Side-chain changes in a nanobody designed against a CheY-like receiver domain

The target, a CheY-like receiver domain-containing protein from Owenweeksia hongkongensis, has the sequence: MTHNPPIKVLYVDDEPINTTLFKINFKKHFEVILSMSGEEALAKLEANEDIDVVVSDFKMPGLNGVEFIREANEKYGQRPSVILTGFDTNKDIEEAMQDGNVNALLHKPMDKEELIETVNKCYKNFHPSL

The starting binder, a nanobody, has the sequence: QVQLQESGGGLVQPGGSLRLSCAASGDNFKRYPTGWYRQAPGHQRELVAVKIGPGRSYYTESVKGRFTISRDNARKMVYLQMNSLKPEDTAVYYCNARLYIGGIGSPIYEEYWGQGTQVTVSS

A model of the two together, with the target as the first chain:
Amino acid sequence: MTHNPPIKVLYVDDEPINTTLFKINFKKHFEVILSMSGEEALAKLEANEDIDVVVSDFKMPGLNGVEFIREANEKYGQRPSVILTGFDTNKDIEEAMQDGNVNALLHKPMDKEELIETVNKCYKNFHPSL
Amino acid sequence: QVQLQESGGGLVQPGGSLRLSCAASGDNFKRYPTGWYRQAPGHQRELVAVKIGPGRSYYTESVKGRFTISRDNARKMVYLQMNSLKPEDTAVYYCNARLYIGGIGSPIYEEYWGQGTQVTVSS
Repeated sequence: MTHNPPIKVLYVDDEPINTTLFKINFKKHFEVILSMSGEEALAKLEANEDIDVVVSDFKMPGLNGVEFIREANEKYGQRPSVILTGFDTNKDIEEAMQDGNVNALLHKPMDKEELIETVNKCYKNFHPSL
Repeated sequence: QVQLQESGGGLVQPGGSLRLSCAASGDNFKRYPTGWYRQAPGHQRELVAVKIGPGRSYYTESVKGRFTISRDNARKMVYLQMNSLKPEDTAVYYCNARLYIGGIGSPIYEEYWGQGTQVTVSS
């Protein structure tokens, strides 16, 4: 299902090919903003108040995905956040899911339809009764 | 834990205006999306407006263009500016704070409500 206006997604991944592929794969479904680091992503959130959903890789130099999301939520307010990981679980991810900083976890390699469904459902769950 | 207290309700004539305030106390107010619901006698509580994130607000169709939700994180306040009021806006208005924790098919929330403030629109 495509929203109007489209859900605005911030995608965070330190690998340039991954950010390019994300935009190619998802630009017809979402309005996509790309970021190459947690630090850059924090600046994007400060500059773009209407970002709806965050999708971040977990392993990144500097701020990892969980550290980035916690800082983002603290500084700029809560919004639905999804972590991508190559592993099933991690203590930091689990704690962030239990306290609501991370709302969903997806495994790499990313399944396009699974990501679309997850973003849409996290957005809907965050917006009750609409 | 978050506690919410509404104020600003009252009696107003059709076409008039009121501004509702919701004072929040407790930890991490900034994390919680906040909104206003209302309940008229004999009706279920319904969403009026919600401030979802810094840049997005939602309004139920019957109040669009007349009501404006706003939020002041530094003062821990949520406001509902109600203009061009109609008798059908008569209700108890509740402030709400609701955080989506997780769960895709069975979502889990942390939710808090105020005690409500009466708005009455009559000639």

The site combines the target's helical residues around Glu74, Met97 and Asn125 with its loops around Gln78 and Asn103 and its tail from His127 to Leu130. Initially, the binder's CDR1 reaches target Gln78 and Asp99, CDR2 meets target Arg79 and the tail, and CDR3 runs along target Asn103 and Asn125. Numbering is sequential along each chain rather than by an antibody scheme, and residues belong to the binder unless assigned to the target.

All structures and binding effects described here are computed, not measured. Each candidate is built on, and compared with, the best design so far, called the baseline.

According to the structural model, I52Y+Y58L+I101N greatly decreases binding. In the baseline, Ile52 packs against target Phe126 and His127, Tyr58 against target Leu130, and Ile101 against target Gly100, while its backbone hydrogen-bonds to target Asn103. The candidate has no reliable placement on the target. Reshaping these separate patches together may be too disruptive, but no single change can be blamed, and the starting design stays.

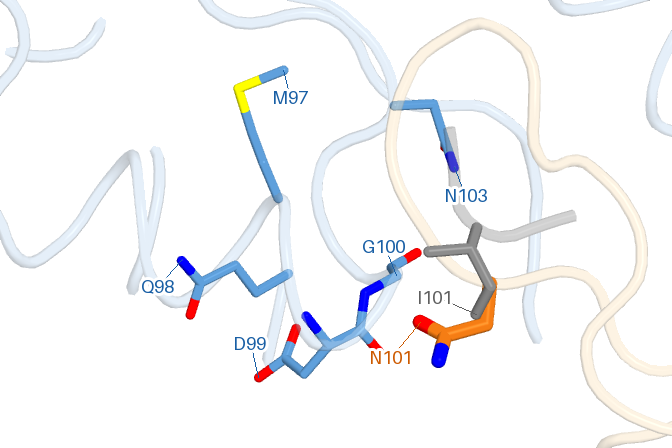
I101N is shown near target Met97, Asp99, Gly100 and Asn103, with the old side chain gray, the new one orange and target residues blue. Throughout, dashed lines are the polar contacts of just the one model drawn; the text counts only contacts that most of the models share.

Predicted affinity following G103E decreases. Gly103 makes a backbone hydrogen bond to target Asn125, whereas glutamate lies against target Met97 instead. Ile101 also loses its backbone bond to target Asn103, and Tyr100 its contact with target Cys122. New contacts from Arg31 and Ile104 apparently fail to compensate, suggesting that a side chain here disturbs the fit of CDR3. The change is dropped.

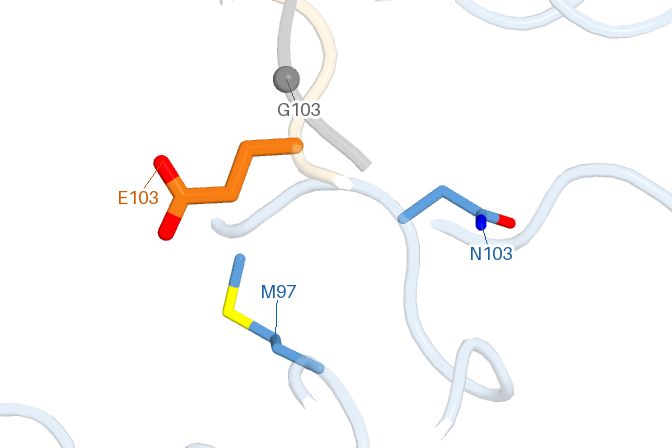
G103E is shown with target Met97 and Asn103.

With K30Y in place, the binder is predicted to outbind the baseline. Lys30 only grazes target Glu74 and Gly77, while tyrosine rests against target Glu74. The benefit could come from this contact or simply from removing a flexible, charged lysine that engages little. K30Y enters the baseline.

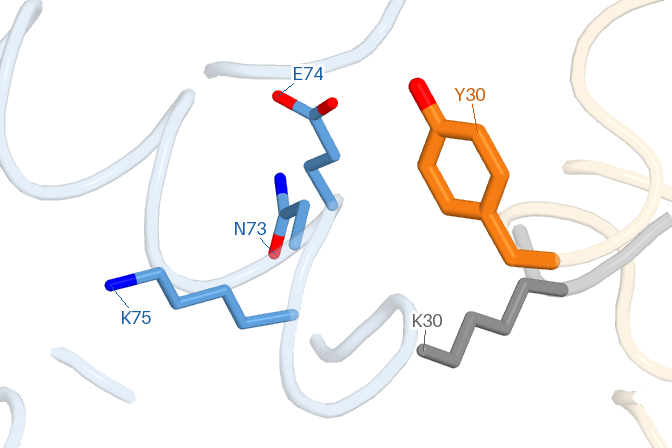
K30Y is shown beside target Asn73, Glu74 and Lys75.

The computed binding call for P33S+I52T+I104V is a large gain. Ser33 only brushes target Phe126, which proline packed against, and Thr52 keeps isoleucine's contact with that ring but gives up target His127. Val104 retains the packing on target Lys121 and the backbone bond to target Asn125, and adds target Thr118. Elsewhere, Tyr58 gains a hydrogen bond to target His127, and Arg31 and Pro54 settle against target Gln78. Smaller side chains may let the loops seat more closely, although their individual contributions are unresolved. All three changes are carried forward.

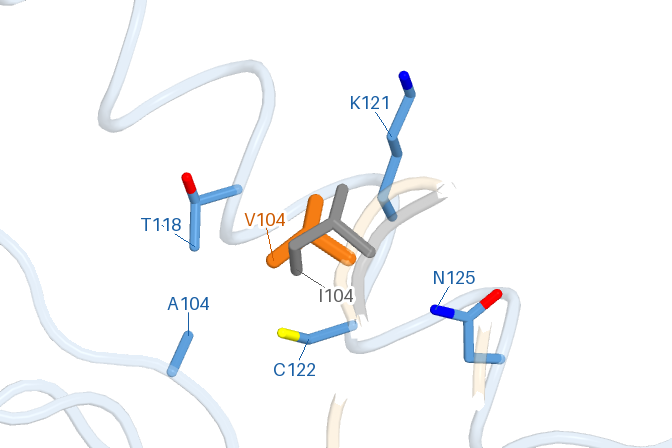
I104V is shown among target Ala104, Thr118, Lys121, Cys122 and Asn125.

G105D is expected to leave affinity essentially intact. Gly105 has no consistent target contact. Aspartate forms a salt bridge with target Lys121 but also approaches the negatively charged target Glu117, so attraction and repulsion may cancel. The baseline keeps glycine.

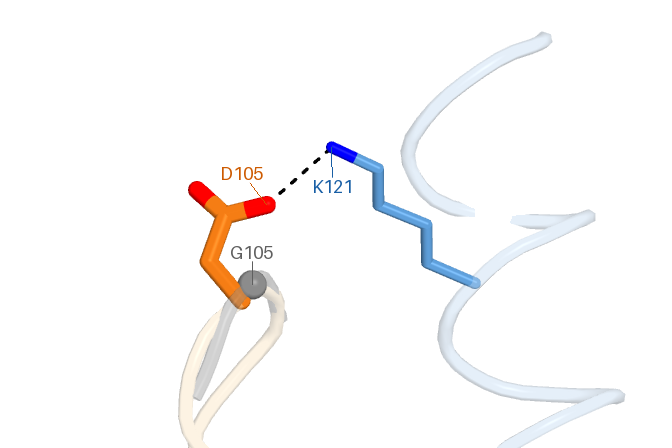
G105D is shown with target Lys121.

After Y109R, the binder likely binds far more loosely. Tyr109 packs against target Asn125 and hydrogen-bonds to its backbone, whereas the arginine candidate yields no dependable complex. Arginine can donate hydrogen bonds, but probably cannot replace a rigid ring that supplies packing and holds its hydroxyl in position. Tyrosine is retained.

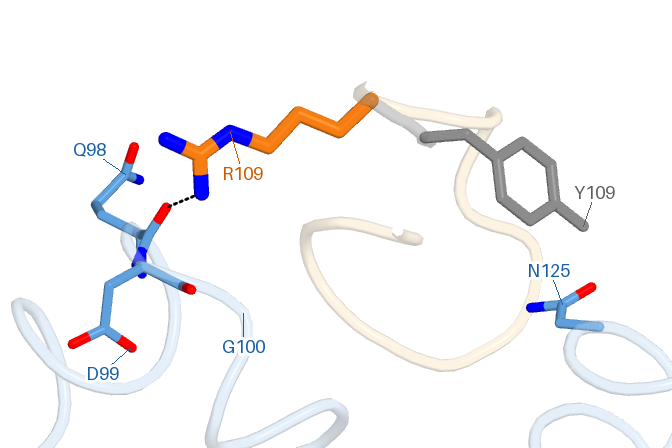
Y109R is shown with target Gln98, Asp99, Gly100 and Asn125.

According to the model, G53L+G102Q+P107H sharply decreases binding. Gly53 lightly touches target Tyr76 through Gln78, Gly102 skims target Asn103, and Pro107 lies against target Asn125. The candidate cannot be placed with confidence. Added bulk at the glycines could crowd the interface, and losing proline could loosen CDR3, but these effects are not separated. None of the changes is kept.

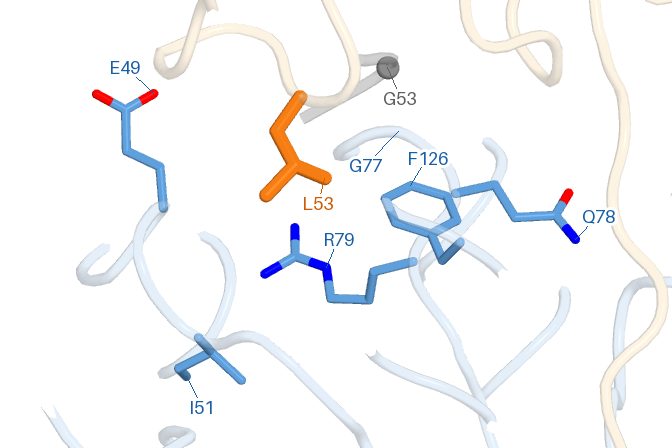
G53L, laid onto the baseline's pose, is shown near target Gly77, Gln78, Arg79 and Phe126.

Modelled affinity following Y30S is roughly maintained. Tyr30 now packs against target Asn73 and Glu74, while serine makes only glancing contact with these and with target Gly77 and Gln78. The ring therefore seems dispensable in this background, and the earlier gain may owe more to removing lysine. Tyr30 stays in the baseline.

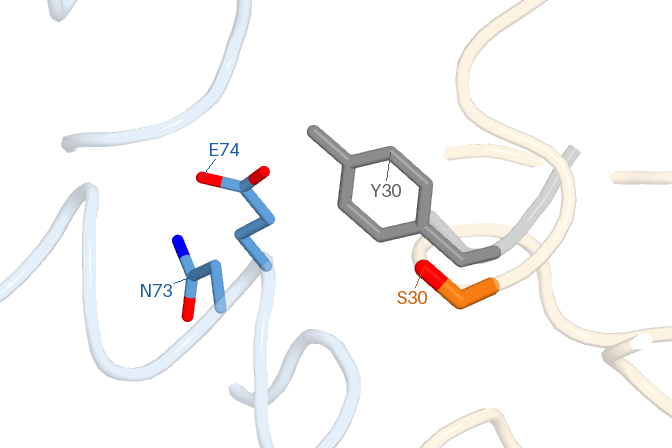
Y30S is shown beside target Asn73 and Glu74.

With S33N+Y59T+G102Y in place, the binder is predicted to underperform the baseline. Asn33 packs against target Phe126 and hydrogen-bonds to its backbone, where serine barely reached. Tyr102 goes beyond glycine's light touch to lie against target Met97 and Asn103, and Gly103 gains a backbone bond to the latter. Thr59 loses tyrosine's marginal contact with target Leu130, and Tyr58 leaves target Pro128. These largely favorable-looking contacts do not readily explain the result, and the candidate is set aside.

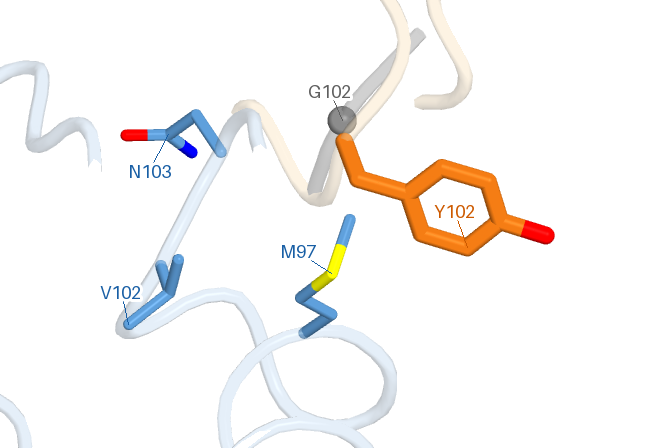
G102Y is shown with target Met97, Val102 and Asn103.

The computed call for R31Y+P54D+Y100F is a large loss. Arg31 hydrogen-bonds to target Gln78 and the backbone of target Asp99, and Pro54 rests on target Gly77 through Arg79. Tyr100 packs among target Asn103, Cys122, Asn125 and Phe126, hydrogen-bonding to both asparagines. No credible complex emerges for the candidate. Phenylalanine lacks the hydroxyl that probably bonds to target Asn125, but the other changes could matter as much. The baseline is unchanged.

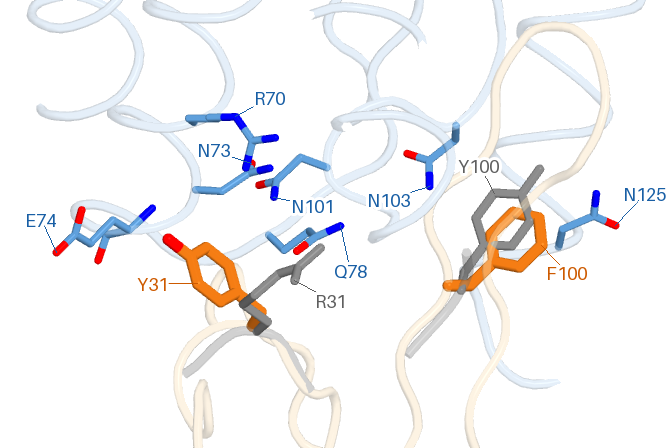
Y100F and R31Y, laid onto the baseline's pose, are shown with target Asn73, Gln78, Asn101, Asn103 and Asn125.

G53E+Y58L+I101P is expected to lower affinity severely. Glutamate adds bulk and charge where Gly53 skirts target Tyr76 through Gln78. Leucine cannot reproduce the hydrogen bond from Tyr58 to target His127, and proline lacks the amide hydrogen that Ile101 may use to bond with target Asn103. Each is a plausible cause, but the candidate's placement is too uncertain to show which applies. It is not adopted.

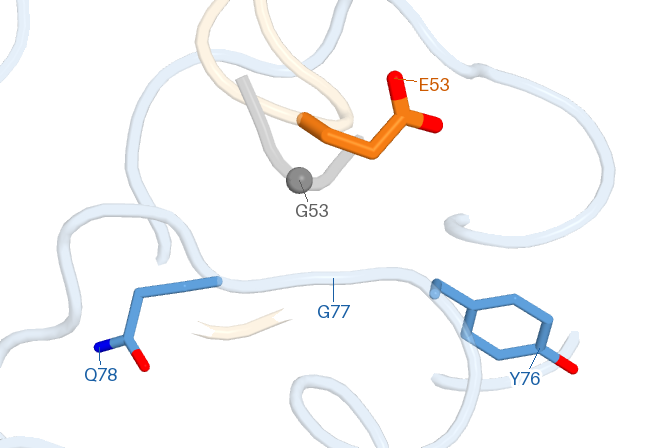
G53E is shown beside target Tyr76, Gly77 and Gln78.

After Y109G, the binder likely binds much more weakly. Glycine removes the side chain that packs and hydrogen-bonds at target Asn125, and no trustworthy arrangement is found. Since both arginine and glycine fare poorly, the inference is that the tyrosine itself matters, beyond any penalty for introducing charge. Tyr109 remains.

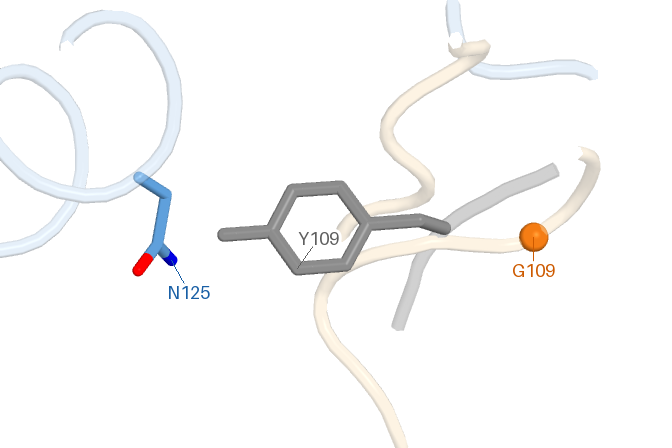
Y109G is shown with target Asn125.

According to the structural model, L99Q increases binding. Leu99 only packs against target Gln78. Glutamine preserves that contact and hydrogen-bonds to both target Gln78 and the backbone of target Asp99, so its amide appears better suited to this polar patch. Arg31 gives up those same partners and lies against target Asp99 in a salt bridge, though near the like-charged target Arg70. Tyr30 also gains a backbone bond to target Gln78. L99Q joins the baseline.

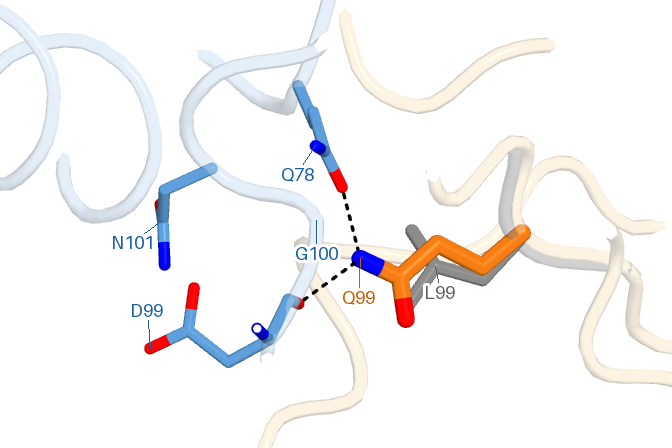
L99Q is shown with target Gln78, Asp99, Gly100 and Asn101.

Predicted affinity following R31E+Y100F+Y109S falls steeply. Glutamate puts a negative charge where Arg31 pairs with target Asp99, while the other changes remove the hydroxyl of Tyr100 and the ring of Tyr109, residues that both engage target Asn125. The candidate has no well-defined position on the target. The single changes at position 109 suggest that losing this tyrosine could suffice, so the cost of the other two is unknown. All are discarded.

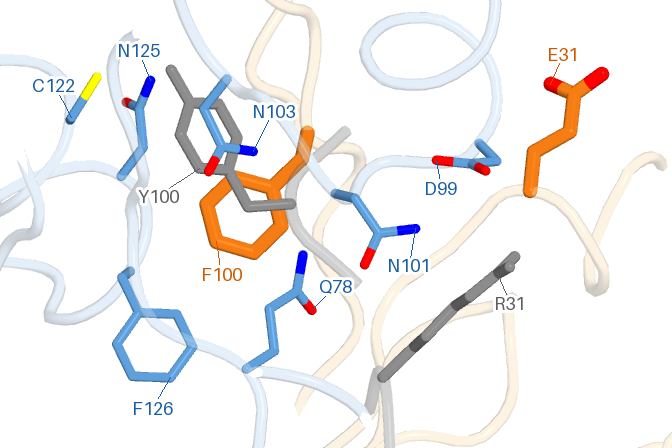
Y100F and R31E are shown with target Gln78, Asp99, Asn103, Cys122, Asn125 and Phe126.

With P107T in place, the binder is predicted to fall far short of the baseline. Pro107 packs against target Asn125, and with threonine the complex is no longer reliably modelled. Proline restricts the backbone as well as providing contact, so it may hold CDR3 in the shape that fits this helix. This also agrees with the earlier candidate containing P107H. Proline is kept.

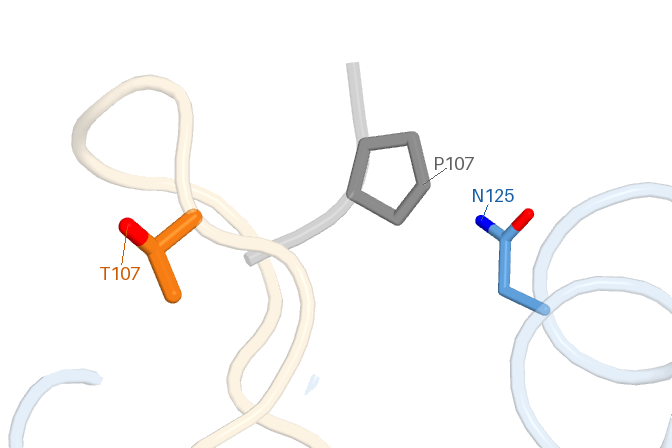
P107T, laid onto the baseline's pose, is shown with target Asn125.

The computed call for R31Y+V50L+G53P is a loss. Tyr31 trades arginine's salt bridge with target Asp99 for packing on target Asn73, Gln78 and Asn101, with a hydrogen bond to the last. Leu50 touches target Pro128 as valine did, and Pro53 presses against target Gly77, Gln78 and Phe126, where glycine made little contact. Tyr100 gains a backbone bond to target Gln78, but Gln99 loses its hold on that residue and Tyr58 leaves target Pro128. The new contacts may displace more useful ones, and the baseline stands.

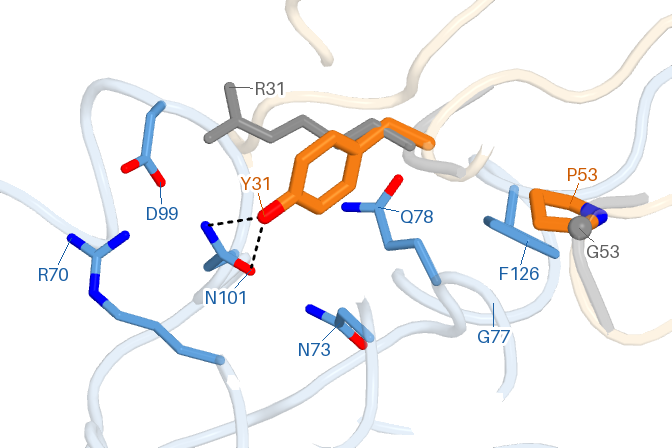
R31Y and G53P are shown with target Arg70, Asn73, Gly77, Gln78, Asp99, Asn101 and Phe126.

The best design overall carries K30Y+P33S+I52T+L99Q+I104V, has a confidently modelled interface, and is predicted to bind far better than the starting nanobody. Its sequence is: QVQLQESGGGLVQPGGSLRLSCAASGDNFYRYSTGWYRQAPGHQRELVAVKTGPGRSYYTESVKGRFTISRDNARKMVYLQMNSLKPEDTAVYYCNARQYIGGVGSPIYEEYWGQGTQVTVSS

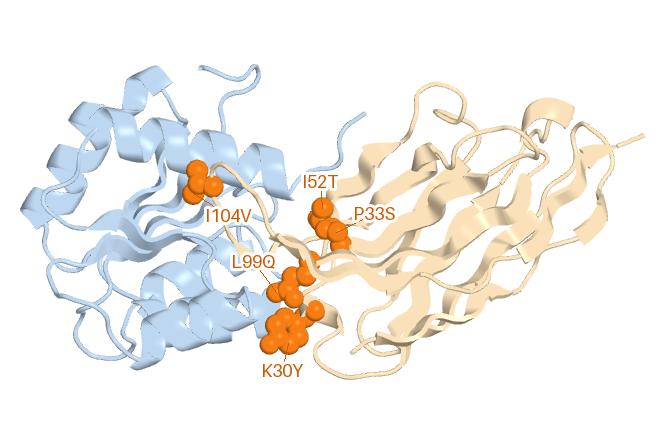
The final complex is shown with the target pale blue, the binder pale orange and the side chains that differ from the start as orange spheres.

For this target, the predictions favor a CDR3 that closely surrounds target Asn125. Single changes support proline at binder position 107, tyrosine at 109 and glycine at 103, while the case for Tyr100 and Ile101 rests on their contacts and on combined changes. The polar patch at target Gln78 and Asp99 favors a hydrogen-bonding glutamine at position 99, with Arg31 supplying a neighboring salt bridge. Compact residues at 33, 52 and 104 are favored as a set, with Tyr58 lying along the target's tail. Positions 30 and 105 appear more tolerant, accepting serine and aspartate respectively.

The predictions argue against replacing Pro107 or Tyr109, against glutamate at 103 and, less directly, against leucine at 58 or added bulk at Gly53 and Gly102. They also discourage new contacts that come at the expense of the hydrogen bonds to target Gln78, Asn103 and Asn125.